A minibinder against chitooligosaccharide deacetylase

The binder covered a patch of chitooligosaccharide deacetylase where several loops and helices meet a strand. This surface combines nonpolar side chains, including alanine, proline and tryptophan, with exposed backbone groups and a scattering of acidic residues.

The target sequence: MNAPRYPRDLIGHGENPPQAQWPGSARVAVQFVLNYEEGGENSVLHGDAGSEQFLSEMFNPPSYPARHLSMEGIYEYGSRVGVWRLLKEFEQRALPLTVFGVGMALERHPDVTQAFVELDHEIASHGWRWIHYQAMEEDTERAHLAQAMASLKRLTLGRDPHGLGWYTGRDSPNTRRLVADFGGFEYDSDYYGDDLPFWLQVRKTNGDLAPHLVVPYTLDCNDMRFALPQGFSHGEPFFEYLRDSFDVLYAEGADSPKMMSIGMHCRLLGRPGRMRALQKFLDHIEAHDRVWVCRRLDIARHWKTVHPFDAKTAFVWE

The starting binder, 65 residues long: MKKTKRQILTQALRKLEKSNASKEEAERYYREILKVAERLKKDPFHEIWARRLIRYIKRILRRLR

Predicted starting complex, target first:
């Protein structure tokens, strides 16, 4: 009688998803995400047991109990060079970015942080550190969340459109509850399982249910696949995957408009050989007339207007 | 298929940026593009792109002084 509910929602919107009603009857809403992580990764300089191993050109690098200078240099390419190449490309095309900003990384590069603000890109929080949260103590994760948000508020003066979205990436079983406990977010993106936003009712630590909007993100339309053994060998496969994904969604969007996210990292797509692939994709979508390129906050606010929260239908996430 | 308003304006901007127009000619063309972008900003479909284009052009115009 009082057995726990099955905690997964395998159904979502079902066979007949809601009409997104994007502005101008756009067939697809496209959001470009720039992950700014460089300076927040694992390092003995940050008190970690070992050096970073993830998302570089190195094949299966060890975690040393010391600095790994070549890995640091690969990350520094992102902060020193790649970020500026990407910002210039988007400025020249008048296209918006959503920056998933790691707090420690943003603190360590005030010039790039200022550039994100002055160029009017959205900065959503990517947590305090760029590390795995799965096994993190709950009180430590809560403290990291608070630290990230205090830092971002100071760096952006708390101004819209900053600090209103959340993304962890390598989250824990506690993350969404802690995000709901903190409050004030318009969306989170710790989900990869849909092409449309959806509402949840999130059980907070105090027992209350809070409305919670998910704007899904992507690991497949993501330049991280350049850094995976089974991923893209060079730029052309990345372009082809993005083009084919866009073309499917654009065709469906005649009757059922959806969203497409593209994930980018300064140290990966910022390399000249990979950058060419991004330029080809940007040219491809520019050739289409019913594409709405926007920030993730624009998606969240649009969805709240057109498909407002309804406690009768929103899945209880606990 | 006919080019969209966004495509037309983008092509005009790219053509201007690659041209050898004088400072005075470039300023005039940028201001013409700016006027069109201001009208497009009123359309919710174009608003985000147009607002960003306006800011980009105003930055260029300040540098031309």
């Amino acid at each position: 009688m009082n057995a726990p509910r099955y905690p997964r929602d395998l159904i979502g919107h079902g066979e007949n998803p809601p009409q997104a009603q994007w502005p101008g009857s756009a067939r697809v809403a496209v959001q470009f995400v720039l992950n700014y992580e460089e300076g927040g990764e694992n390092s003995v300089l940050h008190g970690d047991a070992g050096s970073e191993q993830f998302l570089s050109e190195m094949f299966n690098p060890p975690s040393y109990p010391a600095r790994h200078l070549s890995m640091e240099g690969i990350y520094e390419y992102g902060s020193r060079v790649g970020v500026w190449r990407l910002l210039k490309e988007f400025e020249q095309r008048a296209l918006p970015l959503t920056v998933f900003g790691v707090g420690m990384a943003l603190e360590r590069h005030p010039d790039v942080t200022q550039a994100f603000v002055e160029l009017d890109h959205e900065i959503a929080s990517h947590g305090w550190r760029w590390i795995h949260y799965q096994a993190m103590e709950e009180d430590t994760e809560r403290a990291h969340l608070a630290q990230a948000m205090a830092s971002l508020k100071r760096l952006t003066l708390g101004r819209d459109p900053h600090g209103l979205g959340w993304y962890t990436g390598r989250d824990s079983p506690n993350t969404r509850r802690l995000v709901a406990d903190f409050g004030g977010f318009e969306y989170d993106s710790d989900y990869y399982g849909d092409d449309l936003p959806f509402w949840l009712q999130v059980r907070k630590t105090n027992g209350d249910l809070a409305p919670h909007l998910v704007v899904p993100y992507t690991l497949d339309c993501n330049d991280m696949r350049f850094a995976l053994p089974q991923g893209f060998s060079h730029g052309e496969p990345f372009f082809e995957y993005l083009r084919d994904s866009f073309d499917v969604l654009y065709a469906e969007g005649a009757d059922s408009p959806k969203m497409m996210s593209i994930g980018m990292h300064c140290r990966l797509l910022g390399r000249p050989g990979r950058m060419r692939a991004l330029q080809k994709f940007l040219d491809h979508i520019e050739a289409h007339d019913r594409v709405w390129v926007c920030r993730r906050l624009d998606i969240a606010r649009h969805w709240k207007t057109v498909h407002p929260f309804d406690a009768k239908t929103a899945f209880v996430w606990e | 298929m006919k080019k969209t308003k966004r495509q037309i304006l983008t092509q005009a901007l790219r053509k201007l940026e690659k041209s050898n127009a004088s400072k005075e000619e470039a300023e005039r063309y940028y201001r013409e593009i700016l006027k069109v972008a201001e009208r497009l900003k009123k359309d919710p479909f174009h608003e985000i792109w147009a607002r960003r284009l306006i800011r980009y052009i105003k930055r260029i115009l300040r540098r031309l002084r």

The structures were predicted and the changes in binding computed from them; nothing was measured. In the starting model, the binder's first helix and the loop before it lay against target residues 286 to 289, while its third helix supplied most of the interface. Each variant carried one substitution in the best design so far, called the parent.

R55L replaced an arginine in the binder's third helix that rested against target L119 and hydrogen-bonded to its backbone. With R55L, the binder was predicted to hold the target about as firmly, and the parent was kept. Leucine lost the hydrogen bond but still lay against L119, suggesting that nonpolar contact was enough here.

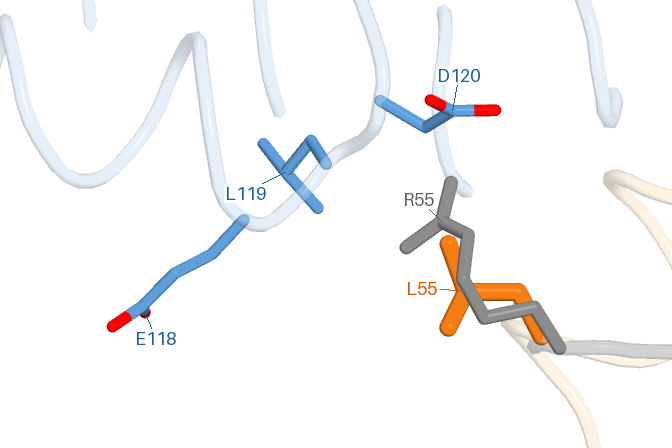
R55L beside target E118, L119 and D120, with the old side chain in gray, the new one in orange and target residues in blue. Throughout, dashed lines are the polar contacts of just the one model drawn; a bond that most other predictions lack is treated as absent in the text.

T4A shortened a threonine in the binder's opening loop that leaned on target D289. The computed effect on binding was negative. Alanine made no lasting contact with the target. Elsewhere, binder R14 gained a salt bridge to target D283, and binder R52 lost its hydrogen bond to the backbone of target L95. The threonine probably helped seat this end of the binder.

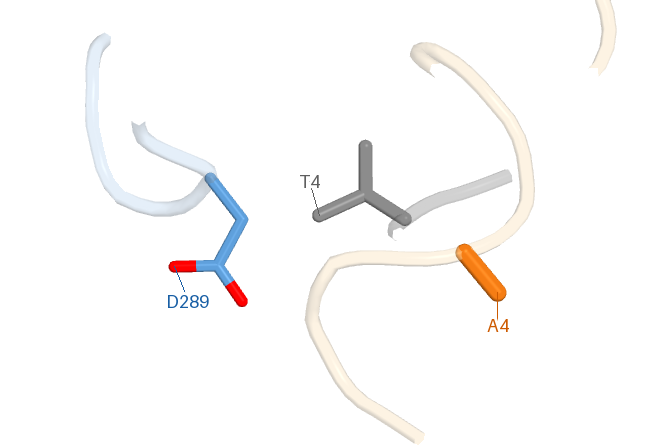
T4A with target D289.

R55K exchanged the arginine lying against target L119 for another positively charged residue. By the model's reckoning, this variant was a weaker binder than the parent. Lysine left L119 and hydrogen-bonded to the backbone of target E118. Binder T4 also gained a hydrogen bond to the target backbone at E286, while binder R6 lost its own at H288. Since leucine had been tolerated, contact with L119 seemed to matter more than charge in this parent.

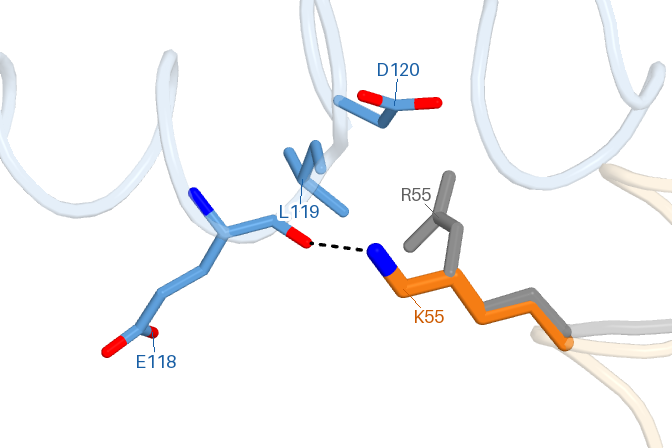
R55K with target E118, L119 and D120.

R14M removed a first-helix arginine that formed a salt bridge with target E286 but also sat near the like charge of target R93. Our calculations indicated that R14M disfavored complex formation. The binder could not be placed reliably, so there were no new contacts to interpret. Losing the salt bridge may have cost more than relieving the repulsion returned.

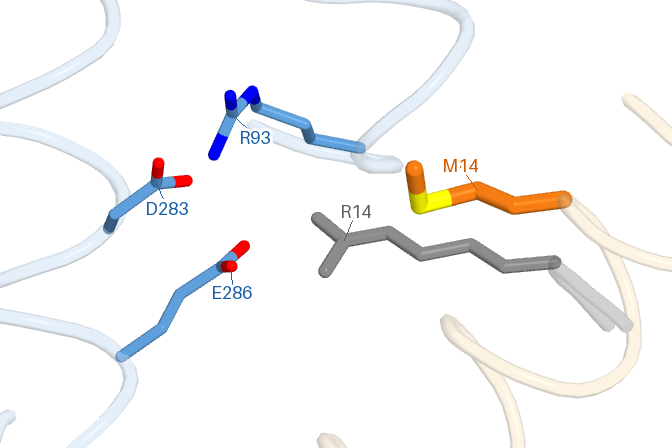
R14M with target R93, D283 and E286.

R59K changed the third-helix arginine that formed a salt bridge with target E91. It was a predicted gain for binding, and this variant became the parent. Lysine kept the salt bridge, while binder R6 lost its hydrogen bond to the backbone of target H288. The shorter side chain may have suited the distance to E91, but the contacts did not explain the gain.

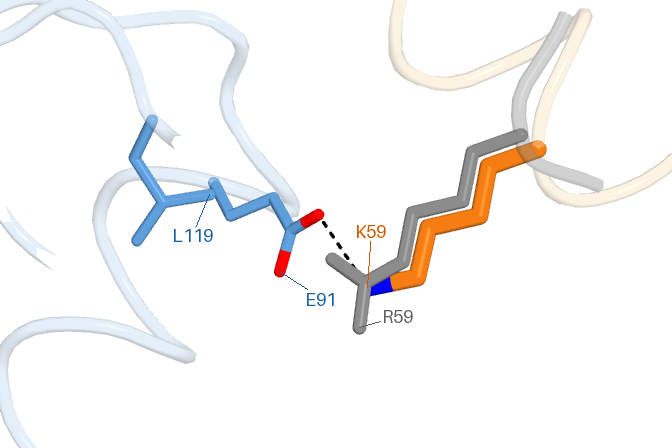
R59K with target E91 and L119.

L53F enlarged a third-helix leucine that, in the new parent, only grazed target A94. With L53F, the modelled binder held the target about as firmly, so the substitution was not carried forward. The ring made fuller contact with A94, but binder R55 no longer rested on target D120, and the two changes may have offset each other.

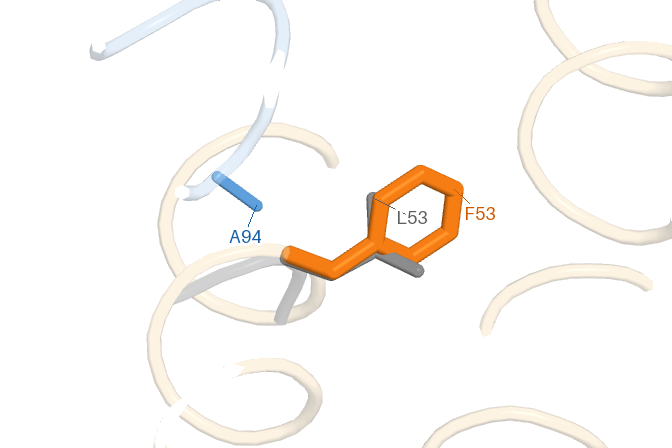
L53F with target A94.

R6M replaced a first-helix arginine that now lay along target E286. Its predicted effect on binding was negative. Methionine found no stable partner on the target. It is long and flexible like arginine, so the missing ingredient was probably the charged, hydrogen-bonding tip, which suits a neighborhood of acidic side chains and backbone carbonyls.

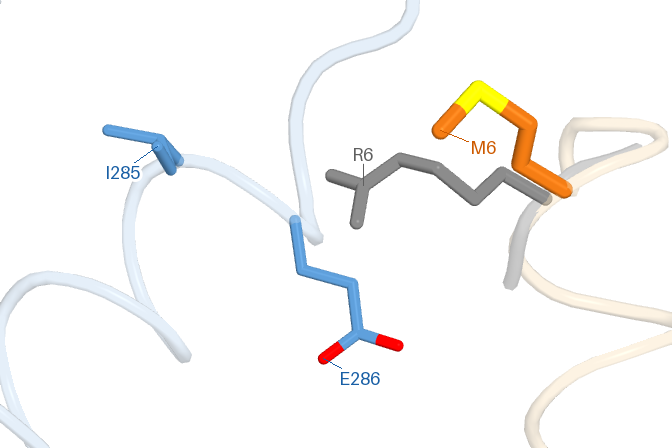
R6M with target I285 and E286.

F45Q put a polar side chain in place of a third-helix phenylalanine nestled among target P23, G24, A26, R290, V291 and W292. By the model's reckoning, the variant was about as good a binder as the parent, which stayed in place. Glutamine traded the ring's packing for hydrogen bonds to the backbone of R290 and V291. Binder R6 also bonded to the V291 backbone, and binder P44 settled against target P23. Binder R51 lost both its salt bridge to target D120 and its closeness to the like-charged target R295. The ring was apparently dispensable when other contacts made up for it.

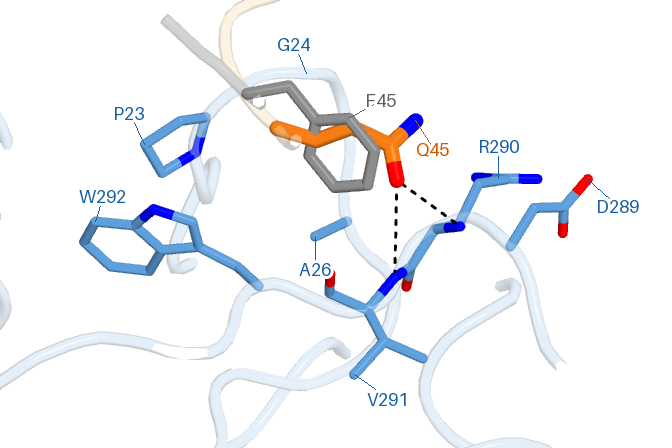
F45Q with target P23, G24, A26 and D289 through W292.

R52W changed an arginine in the middle of the third helix that lay across target A94, L95 and P96, hydrogen-bonding to target H121 and the backbone of L95, L119 and D120. Our calculations indicated that R52W was roughly neutral toward complex formation, and the arginine was retained. Tryptophan kept the packing and the bond to L119, and also pressed against target D120, H121 and R295, while binder R55 came to rest on L119. Broader surface contact probably compensated for the lost hydrogen bonds.

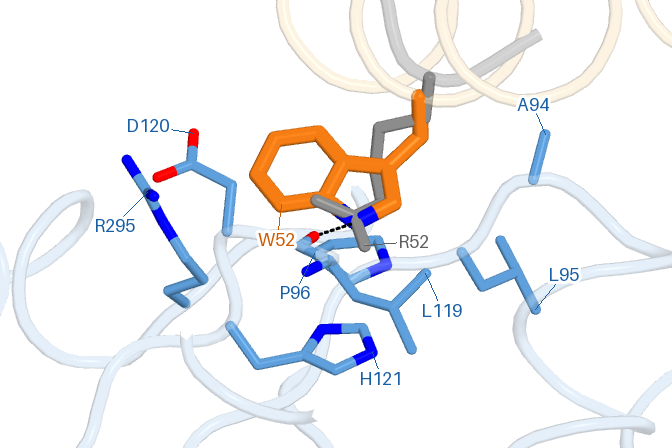
R52W with target A94, L95, P96, L119, D120, H121 and R295.

P44S replaced a proline early in the third helix that brushed target P23 and W292. In the calculations it was a loss for binding. Serine touched the same residues just as lightly, and binder R55 lost its packing against target D120. The local contacts offered little explanation, though proline's rigid backbone may have helped set the start of the helix.

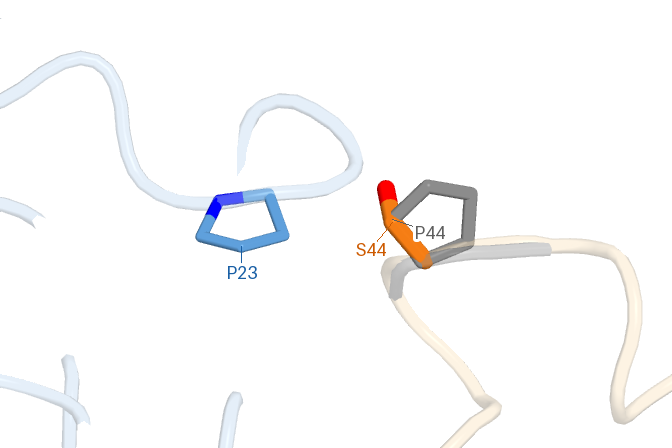
P44S with target P23.

F45Y added a hydroxyl to the binder ring that sat between the target's loop at P23 to A26 and its stretch from R290 to W292. With F45Y, the binder was predicted to hold the target less firmly. Tyrosine kept most of the packing and hydrogen-bonded to the backbone of R290 and V291, but lost W292. Binder R51 again parted from target D120 and R295. Glutamine had made the same bonds and also given up W292 without penalty, so tyrosine's bulk was the likelier problem.

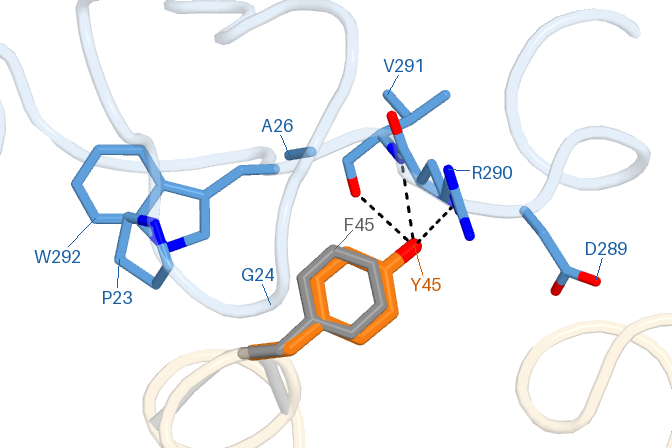
F45Y with target P23, G24, A26 and D289 through W292.

L53P substituted proline for the third-helix leucine that lightly touched target A94. The computed effect on binding was strongly negative, and no dependable bound arrangement emerged. Leucine and phenylalanine had served about equally, which pointed to the backbone as the cause. Proline lacks the amide hydrogen needed in mid-helix and probably distorted the helix carrying most of the interface.

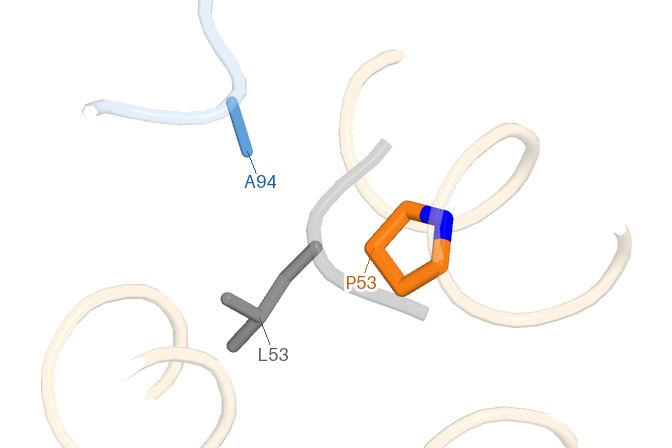
L53P with target A94.

F45V put a small, branched side chain in place of the phenylalanine that spanned target P23, G24, A26 and R290 to W292. By the model's reckoning, this variant was a far stronger binder than the parent, and it became the new parent. Valine kept these contacts except for P23, while binder P44 closed onto target P23 and G24, and binder R6 hydrogen-bonded to the backbone of target V291. Binder R51 moved clear of the like charge of target R295, although binder R52 lost its bond to the target's L95 backbone.

A smaller residue probably let the binder sit closer. That reading fits the other substitutions here: glutamine allowed similar contacts by R6 and P44 but gave up the nonpolar packing, whereas tyrosine kept much of the packing without gaining those contacts. Valine achieved both, and unlike either of them it did not break the salt bridge between binder R51 and target D120.

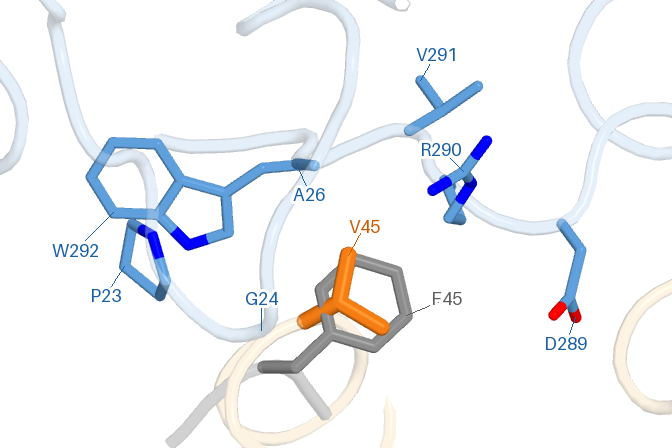
F45V with target P23, G24, A26 and D289 through W292.

R6G removed the binder side chain that now lay against target E286 and hydrogen-bonded to the backbone of target V291. Our calculations indicated that R6G disfavored complex formation. Glycine, like methionine before it, made no persistent contact, supporting the idea that arginine's reach and polar tip helped anchor the first helix. Glycine may also have loosened that helix.

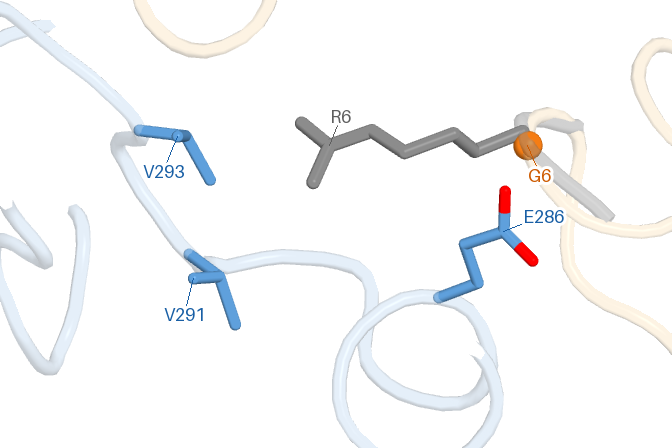
R6G with target E286, V291 and V293.

The best design overall carried R59K and F45V. It was predicted to bind far better than the starting design, and its interface was modelled with confidence.

The final sequence: MKKTKRQILTQALRKLEKSNASKEEAERYYREILKVAERLKKDPVHEIWARRLIRYIKKILRRLR

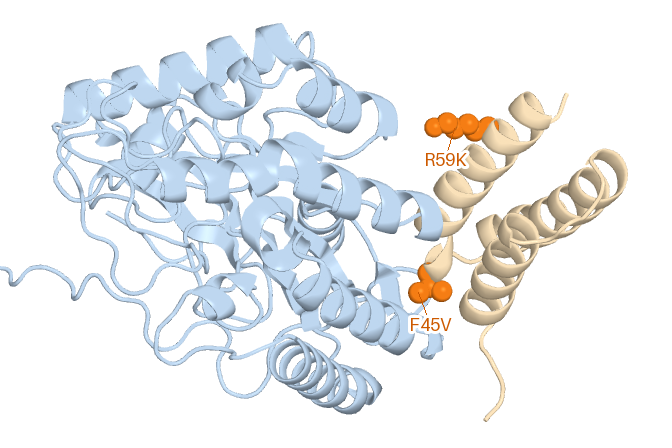
The final complex, with the target in pale blue, the binder in pale orange and the side chains of V45 and K59 as orange spheres.

Taken together, the predictions favored an unbroken third helix laid across the target's loops and strand. At binder position 45 they preferred a compact nonpolar residue, valine, fitting among target G24, A26 and R290 to W292, with proline just before it. Position 52 suited a large side chain covering target A94 to P96, either arginine or tryptophan, and position 59 did better with lysine than arginine opposite target E91. Position 53 accepted leucine or phenylalanine, and position 55 arginine or leucine. Binder I48, W49 and Y56 also lined the interface, but their preferences went untested. At the binder's N-terminal end, the predictions favored threonine at 4 and arginines at 6 and 14, facing the target's acidic stretch from D283 to D289. They argued against trimming that threonine or removing those charges, against tyrosine at 45, serine at 44 and lysine at 55, and most strongly against proline in the middle of the third helix.